# Helical minibinders against an Adhaeribacter copper chaperone

A protein surface that mixes exposed hydrocarbon, free backbone groups and charges of both signs poses a matching problem. A binder has to cover the nonpolar parts while giving the polar groups partners to replace the water they lose. Here that surface lies mainly on the strands and loops of a copper chaperone from Adhaeribacter radiodurans, and the binder is a 79-residue minibinder that meets it with two helices.

Target sequence: MKILKFKTNISTQEQIALITPILDQVEGISKWDIDPDSNDNILSVSGENLNPQKVENVIQKAGFKVEVLRILGIAGESL

Starting binder: SNNRFNLGLSRSELIEDAEELLRMAIQEYLQVVRANGGPSRRIRRNFMEFIEELFEMHRRQGLSRREMEEIFRRLWRAQ

Backbone model:
Amino acid sequence: MKILKFKTNISTQEQIALITPILDQVEGISKWDIDPDSNDNILSVSGENLNPQKVENVIQKAGFKVEVLRILGIAGESL
Amino acid sequence: SNNRFNLGLSRSELIEDAEELLRMAIQEYLQVVRANGGPSRRIRRNFMEFIEELFEMHRRQGLSRREMEEIFRRLWRAQ
């Protein structure tokens, strides 16, 4: 199981509503959360066999900025 | 809650989700410890950091840190 953390520019409820069905379609995501109160609008994504590039691609295709910051695993951090 | 996957979840469904993710994390941690031939400071630190992120993701959705800690302790003792 991993937790991916991304910097984004997703901050409004309308933007979250737009990204919601897109993220809900990504296979392997068990849970995701956006902290709109953070300066970097941190997106956190947890699940199995996650591909950080796939998550970045779907967010970019929706018209948002995204950058992977951390990949947390039980055995350690990958970035 | 900004997470579409968890939008509209009852409190009991949110607790079940937290239990599932925490149980999976604990089971994976025990496998990592077993593969290493025992615990280590690095393995324990990485596990605790991962658990803190799961707590934060659920806290933003309405499960307090105290509630998440209680769930974690119960699951830990059941191992």

Every structure and effect described here comes from computer prediction of the interface, not from measurement. Each candidate is built on the parent, the best design so far, and compared with it. Changes are always in the binder, and target residues are marked as such.

## The face of helix 2

E49D+F50L is predicted to bind about as well as the starting design, which remains the parent. The shorter D49 keeps the salt bridge to target R70 and is no longer near the like charge of target E77. F50 lies against target M1, K2, I3, L72, G73 and I74, and leucine reaches all of these except G73. A branched hydrophobe seems able to stand in for the ring in this pairing.

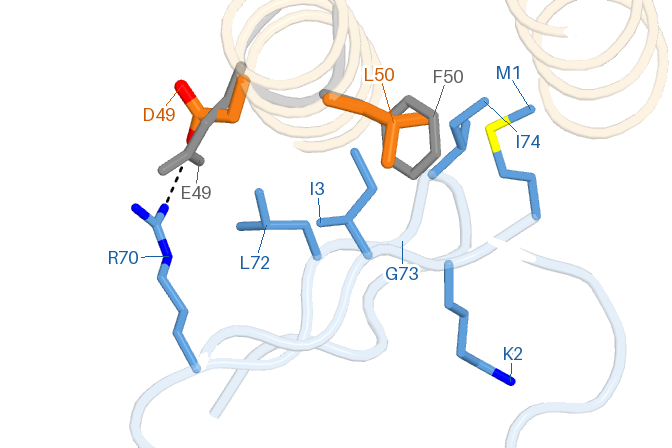
F50L+E49D near target M1, I3, R70, L72 and I74, with old side chains in gray, new ones in orange and target residues in blue. These views use one predicted model apiece and draw its polar contacts as dashes; the discussion ignores those that don't recur across predictions.

E53F+M57I comes out far behind in the prediction. E53 pairs with target K5 and rests on target L72, whereas F53 has no charge and turns to target I3, S44 and S46. M57 spreads over target I3, K31, W32, S44 and S46, but I57 touches only target K31 and D33. The ring may be taking space that residue 57 would otherwise use, though this pair cannot separate the two effects.

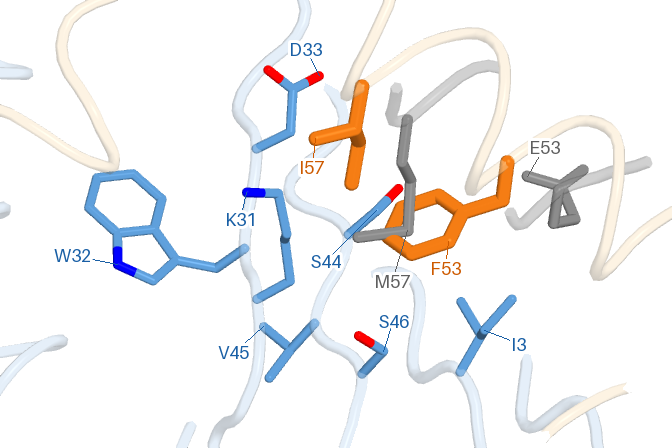
M57I+E53F beside target I3, K31, D33, S44 and S46.

M57F+R60M is expected to be a much weaker binder. F57 stays on target K31, W32 and S44 and adds D33, but leaves I3 and S46. R60 forms salt bridges with target D33 and D35, while neutral M60 merely rests on D35. Lost nonpolar contact and unpartnered carboxylates could both contribute.

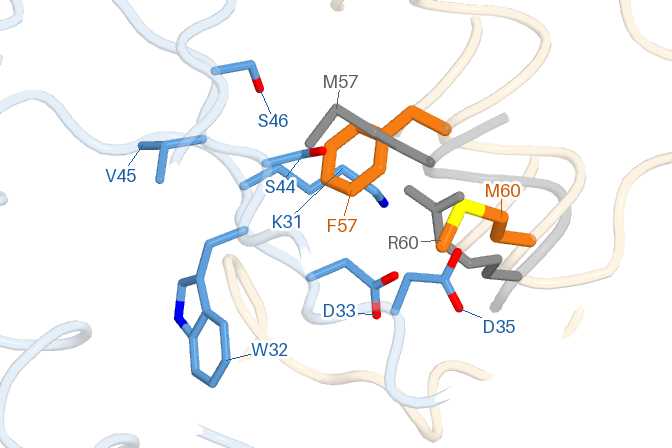
M57F+R60M with target K31, W32, D33, D35 and S44.

## The N-terminal loop and the charged flanks

F5K+L21Q outperforms the parent in silico. In the binder's N-terminal loop, F5 only grazes target D24 and W32, while K5 lies against target I29 and hydrogen-bonds to the backbone of target V26 and I29. On helix 1, residue 21 trades contact with target K31 for a hydrogen bond to target S46. Polar side chains plausibly suit these exposed polar groups better than hydrocarbon does. Both changes are carried forward in the new parent.

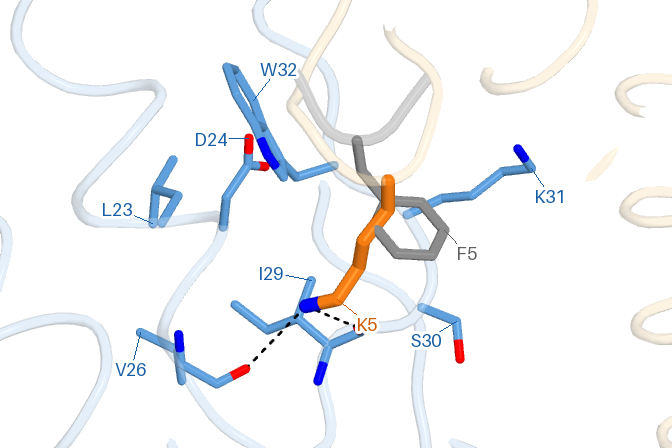
F5K near target D24, V26, I29 and W32.

With E53V+R60K, predicted binding is essentially unchanged, and the parent stays. V53 gives up the salt bridge to target K5 and settles on target I3. On the acidic side, K60 holds target D33 but not D35. The binder's E49 also loses target R70, and Q21 its bond to target S46. Several polar links thus appear dispensable here, perhaps because valine adds nonpolar contact and residue 60 stays positive.

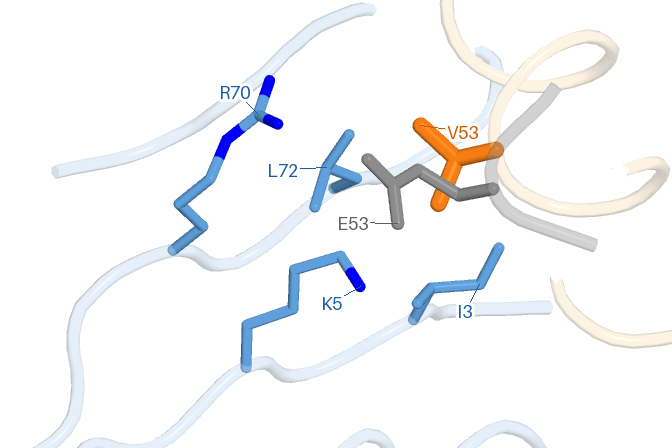
E53V among target I3, K5, R70 and L72.

F50L+R60E is predicted to impair binding. L50 still covers target M1, I3, L72 and I74, but E60 puts a negative charge beside target D33 and D35, replacing attraction with repulsion. The binder's N46 also lets go of target A75 and G76. Since F50L is tolerated alongside E49D, the charge reversal is the likelier cause.

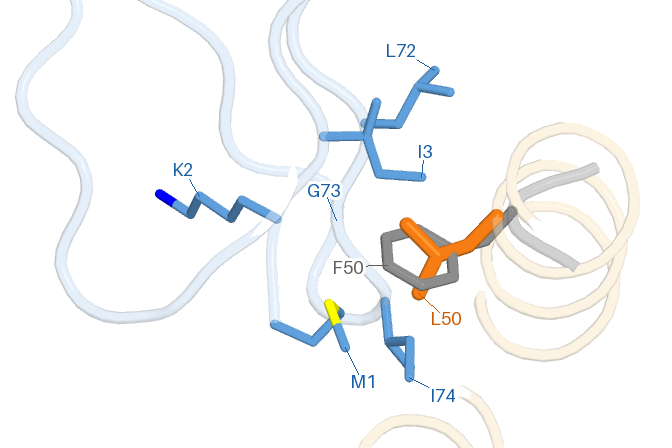
F50L against target M1, K2, I3, L72, G73 and I74.

## The centre of the sheet and its surroundings

R4K+M57T underperforms badly in silico. R4 barely reaches target T20, and K4 has no lasting contact, so little changes in the loop. T57, however, keeps only target K31 out of methionine's broad footprint, which includes target I3, W32 and S44. Threonine is probably too short and polar to cover this part of the sheet.

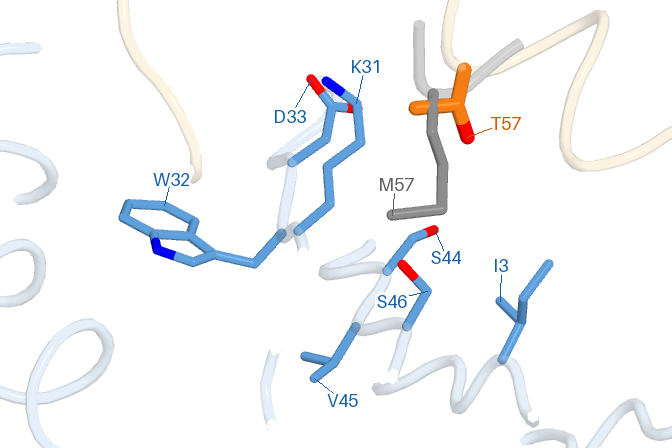
M57T over target I3, K31, W32, S44 and S46.

F50A+E53R is expected to hurt severely. The prediction finds no reliable placement for this binder, so its new contacts are unknown. Chemically, alanine removes the ring that spans target I3 and I74, and arginine brings a positive charge to a site that faces target K5. Either could undermine the interface.

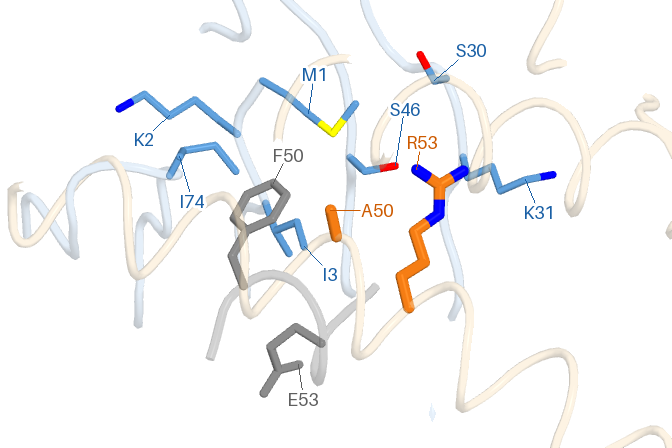
F50A+E53R laid onto the parent's pose, with target M1, K2, I3, K31 and I74.

N6V+D17E comes out level with the parent in the prediction and is not kept. N6 only brushes target K31 and W32 in this parent, and V6 makes no persistent contact. On helix 1, E17 preserves the salt bridge to target K31, which suggests that either length of acid serves.

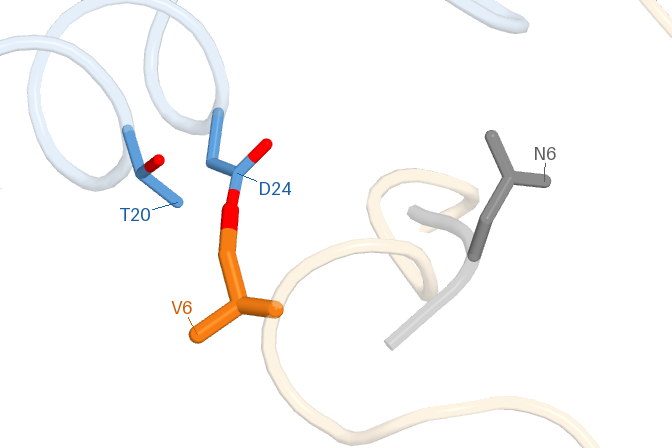
N6V near target T20 and D24, with the old binder laid onto the new pose.

L7S+M57I is expected to be a stronger binder, and it becomes the parent. L7 has no stable contact, and S7 just reaches target T20. I57 covers less than methionine but holds target I3, K31 and S44. The binder's D17 now lies closer against target K31, while Q61 loses its hydrogen bond to that lysine. The contacts do not clearly explain the gain. Isoleucine does keep target I3 here, unlike in E53F+M57I, so its fit seems to depend on its neighbours.

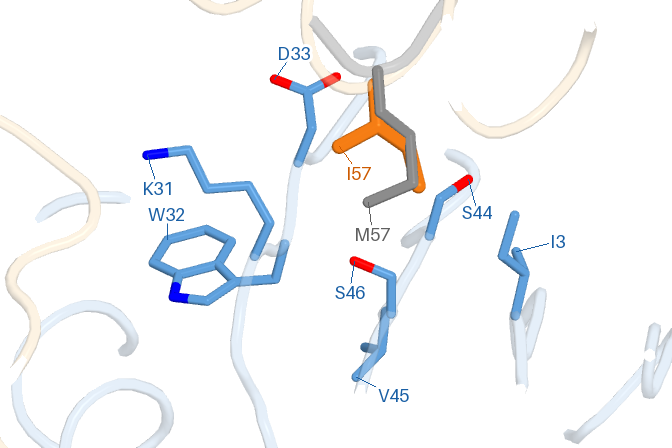
M57I facing target I3, K31, W32, S44 and S46.

## The target's chain ends and the outer strand

N2T+F47Y makes no appreciable difference to predicted binding, so the parent stands. Residue 2 exchanges a glancing contact with target E27 for one with target I29. Y47 rests on target I74 just as F47 does, and its hydroxyl finds no partner on the target.

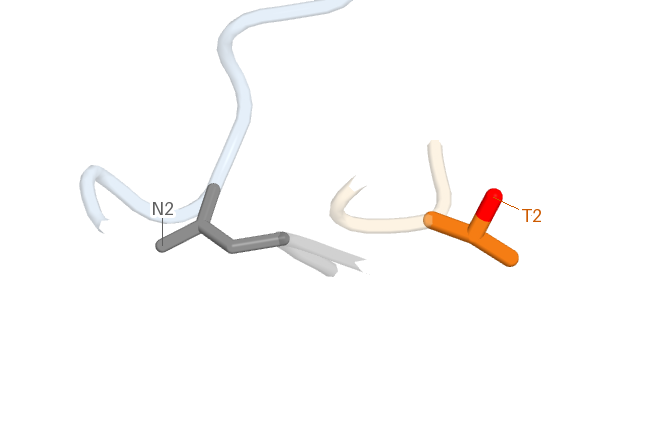
N2T with the old binder laid onto the new pose and no target residue close enough to draw.

V32Q+E53P falls far behind in the prediction. No dependable binding arrangement emerges. In the parent, V32 touches target A75, and E53 pairs with both target K5 and R70. Proline removes that charge and, lacking a backbone NH, probably distorts helix 2 in the middle of its binding face. The share due to V32Q is unknown.

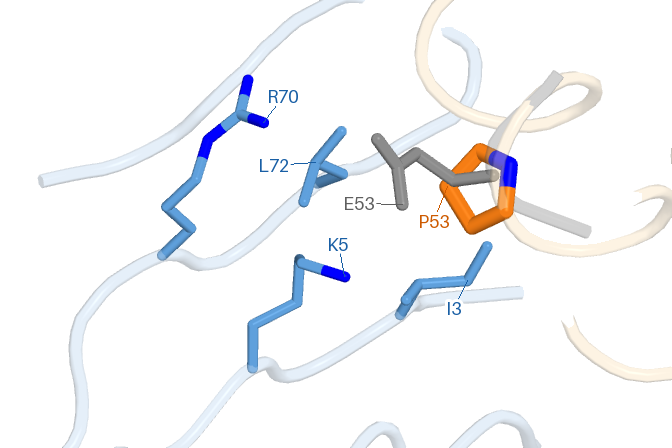
E53P laid onto the parent's pose, near target I3, K5, R70 and L72.

K5W+F50Q is expected to hurt, and the binder shifts on the target. K5 only skims target D24 and K31 in this parent, whereas W5 lies across target K31, W32, D33, S44 and S46 and forms a backbone hydrogen bond with W32. The binder's N6 loses its own hold on target W32. Q50 bonds to the backbone of target M1 and L72 and still touches I3 and I74, but an amide is likely a poorer cover for these hydrophobes than a ring. A longer set of contacts need not mean a better fit.

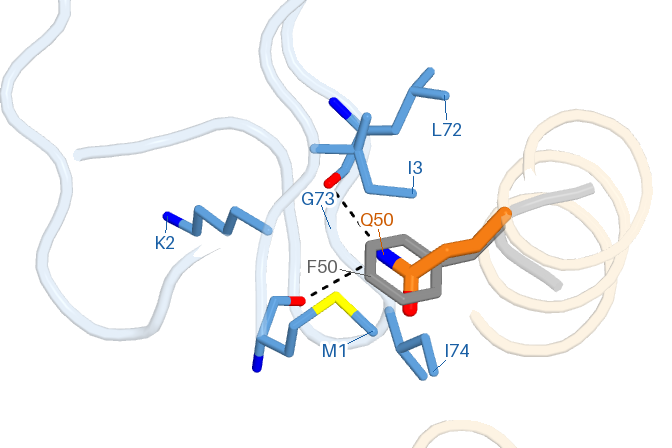
F50Q beside target M1, I3, L72 and I74.

L9F+A25P underperforms the parent in silico. L9 scarcely meets target K31, and F9 finds no steady partner. A25 lightly touches target M1 and I74, and P25 sits against M1, but a proline probably strains helix 1. The binder's N6 again releases target W32, and D17 packs less closely with target K31, so the cost may be indirect.

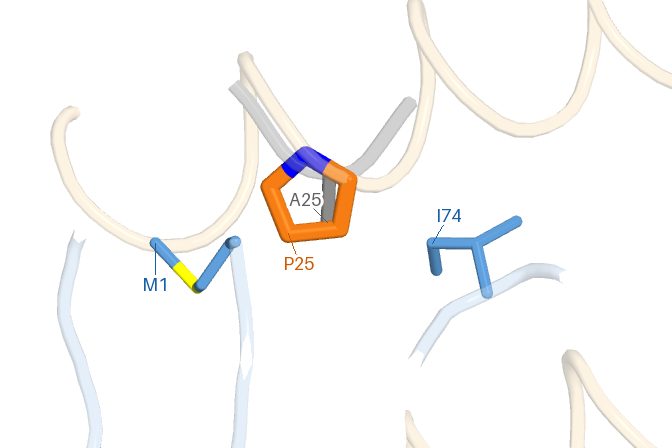
A25P next to target M1 and I74.

N2R+Q61N is predicted to improve binding, and both changes pass into the new parent. R2 has no lasting contact, where N2 barely reaches target E27. Like glutamine, N61 lies on target K31 and hydrogen-bonds to the backbone of target W32, and the binder's I57 now touches W32 as well. The shorter amide may let helix 2 sit more snugly, but such small differences leave the cause uncertain.

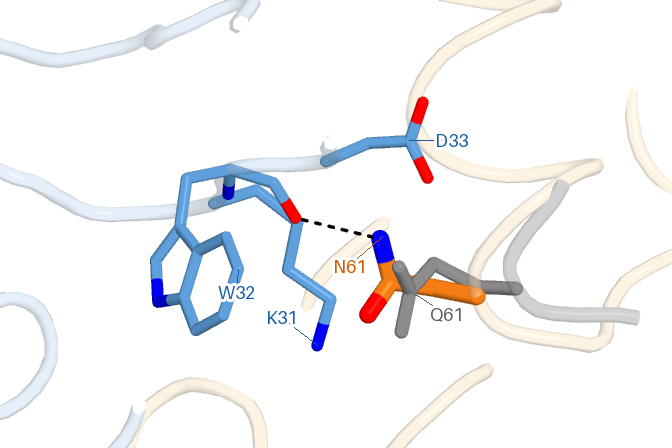
Q61N beside target K31, W32 and D33.

## The lysines and the C-terminal loop of the target

M24Y+N61R is expected to be a far weaker binder. Y24 keeps methionine's contacts with target M1 and E48 and adds a hydrogen bond to E48. R61 loses the bond to the backbone of target W32 and brings a positive charge close to target K31, while neighbouring R60 loses its bond to the backbone of target I34. Repulsion at 61 is a plausible explanation, although the bulk of tyrosine may also count.

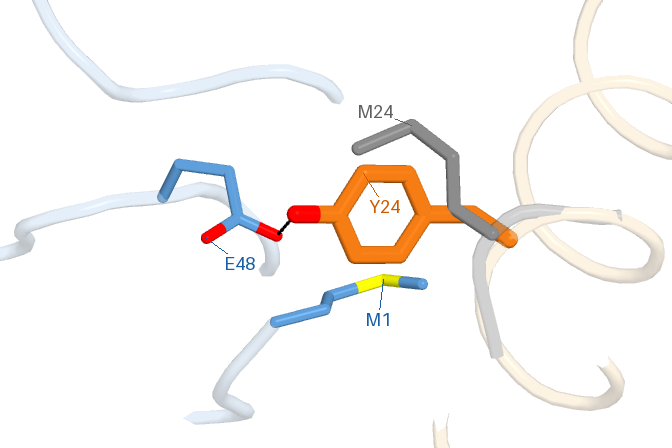
M24Y with target M1 and E48.

For E28D+E53K, the prediction is a large drop in binding. It yields no trustworthy pose to inspect. In the parent, E28 bonds to the backbone of target M1 and rests on target I74, a reach that aspartate may lack. Lysine at 53 would face target K5 and R70. As with E53R, a charge clash is a reasonable suspect, though neither change is tested alone.

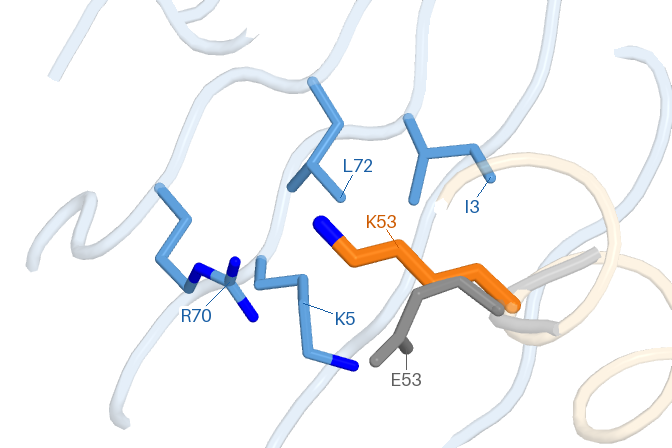
E53K laid onto the parent's pose, near target I3, K5, R70 and L72.

K5R+N46H performs on a par with the parent in silico and is not adopted. K5 lies on target I29 and S30 and makes a backbone hydrogen bond with target K31, whereas R5 only grazes target D24. H46 stays against target A75 and G76 without asparagine's bond to the A75 backbone. Neither lost bond appears essential.

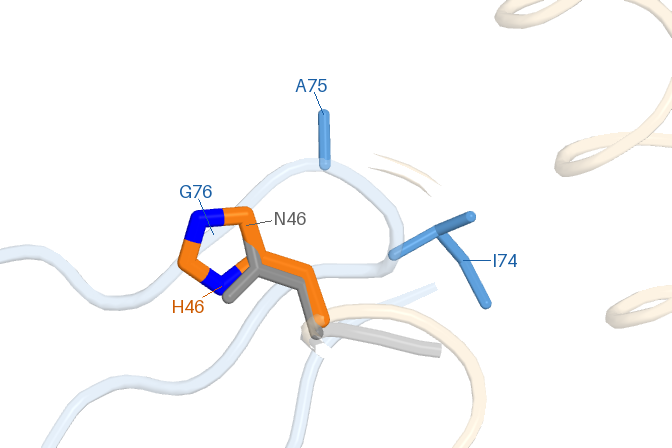
N46H along target I74, A75 and G76.

N6K+F50V comes out behind in the prediction. N6 rests on target W32 and makes backbone-mediated hydrogen bonds with it and with target D24, none of which K6 retains. V50 keeps target L72, G73 and I74 but no longer reaches M1, K2 or I3. Valine seems too small to bridge both sides of the patch, and the loss in the loop may add to the cost.

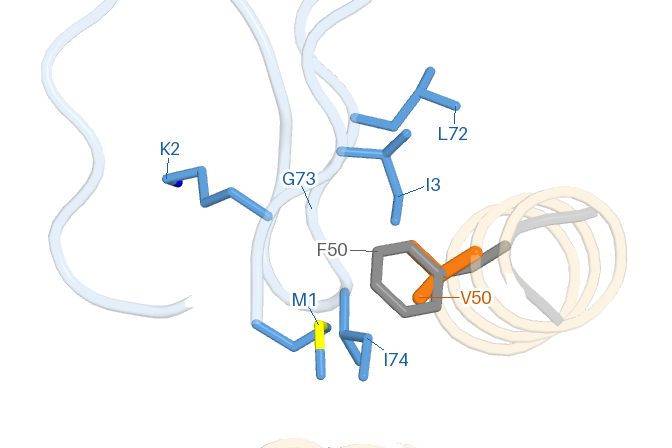
F50V between target M1, K2 and I3 and target L72, G73 and I74.

## The complete interface

The best design is the parent formed by N2R+Q61N, which carries N2R+F5K+L7S+L21Q+M57I+Q61N relative to the start. It is predicted to bind far better than the starting design, and its interface is modelled with confidence.

Final binder: SRNRKNSGLSRSELIEDAEEQLRMAIQEYLQVVRANGGPSRRIRRNFMEFIEELFEIHRRNGLSRREMEEIFRRLWRAQ

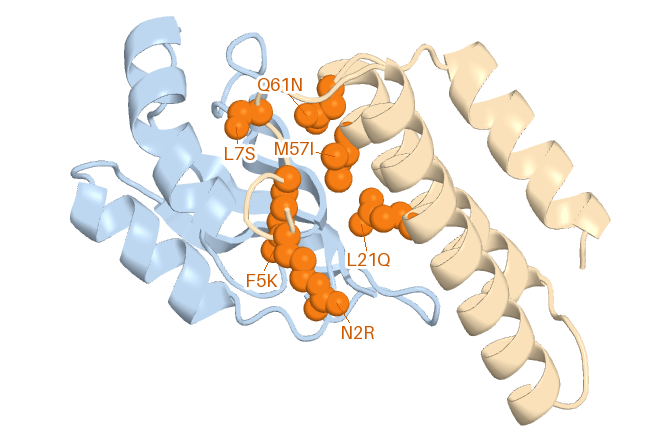
The final complex, with the target in pale blue, the binder in pale orange and side chains that differ from the start as orange spheres.

## What the target wants

The predictions favor a hydrophobic centre on helix 2. Position 50 needs enough bulk to span target M1, I3, L72 and I74: phenylalanine does so, and leucine can pass. Position 57 suits isoleucine or methionine that reaches target I3 as well as K31. Candidates with alanine, valine or glutamine at 50, or threonine or phenylalanine at 57, all fall behind, though always with a second change.

Around that centre, the predictions favor matched charges. These are an acid at 17 for target K31, an acid at 49 for target R70, glutamate at 53 for target K5 and R70, and a basic residue at 60 for target D33 and D35. Losing a salt bridge can be tolerated, as E53V+R60K shows, but like charges appear more costly. Avoid a base at 53 or 61 and an acid at 60, along with a bulky ring at 53 and proline within either helix.

At the edges, the favored design uses polar side chains, with glutamine at 21 for target S46 and asparagine at 61 for the backbone of target W32. Its N-terminal loop is more polar than at the start, but those contacts vary between models and are a less certain guide than the packing and charge pattern of helix 2.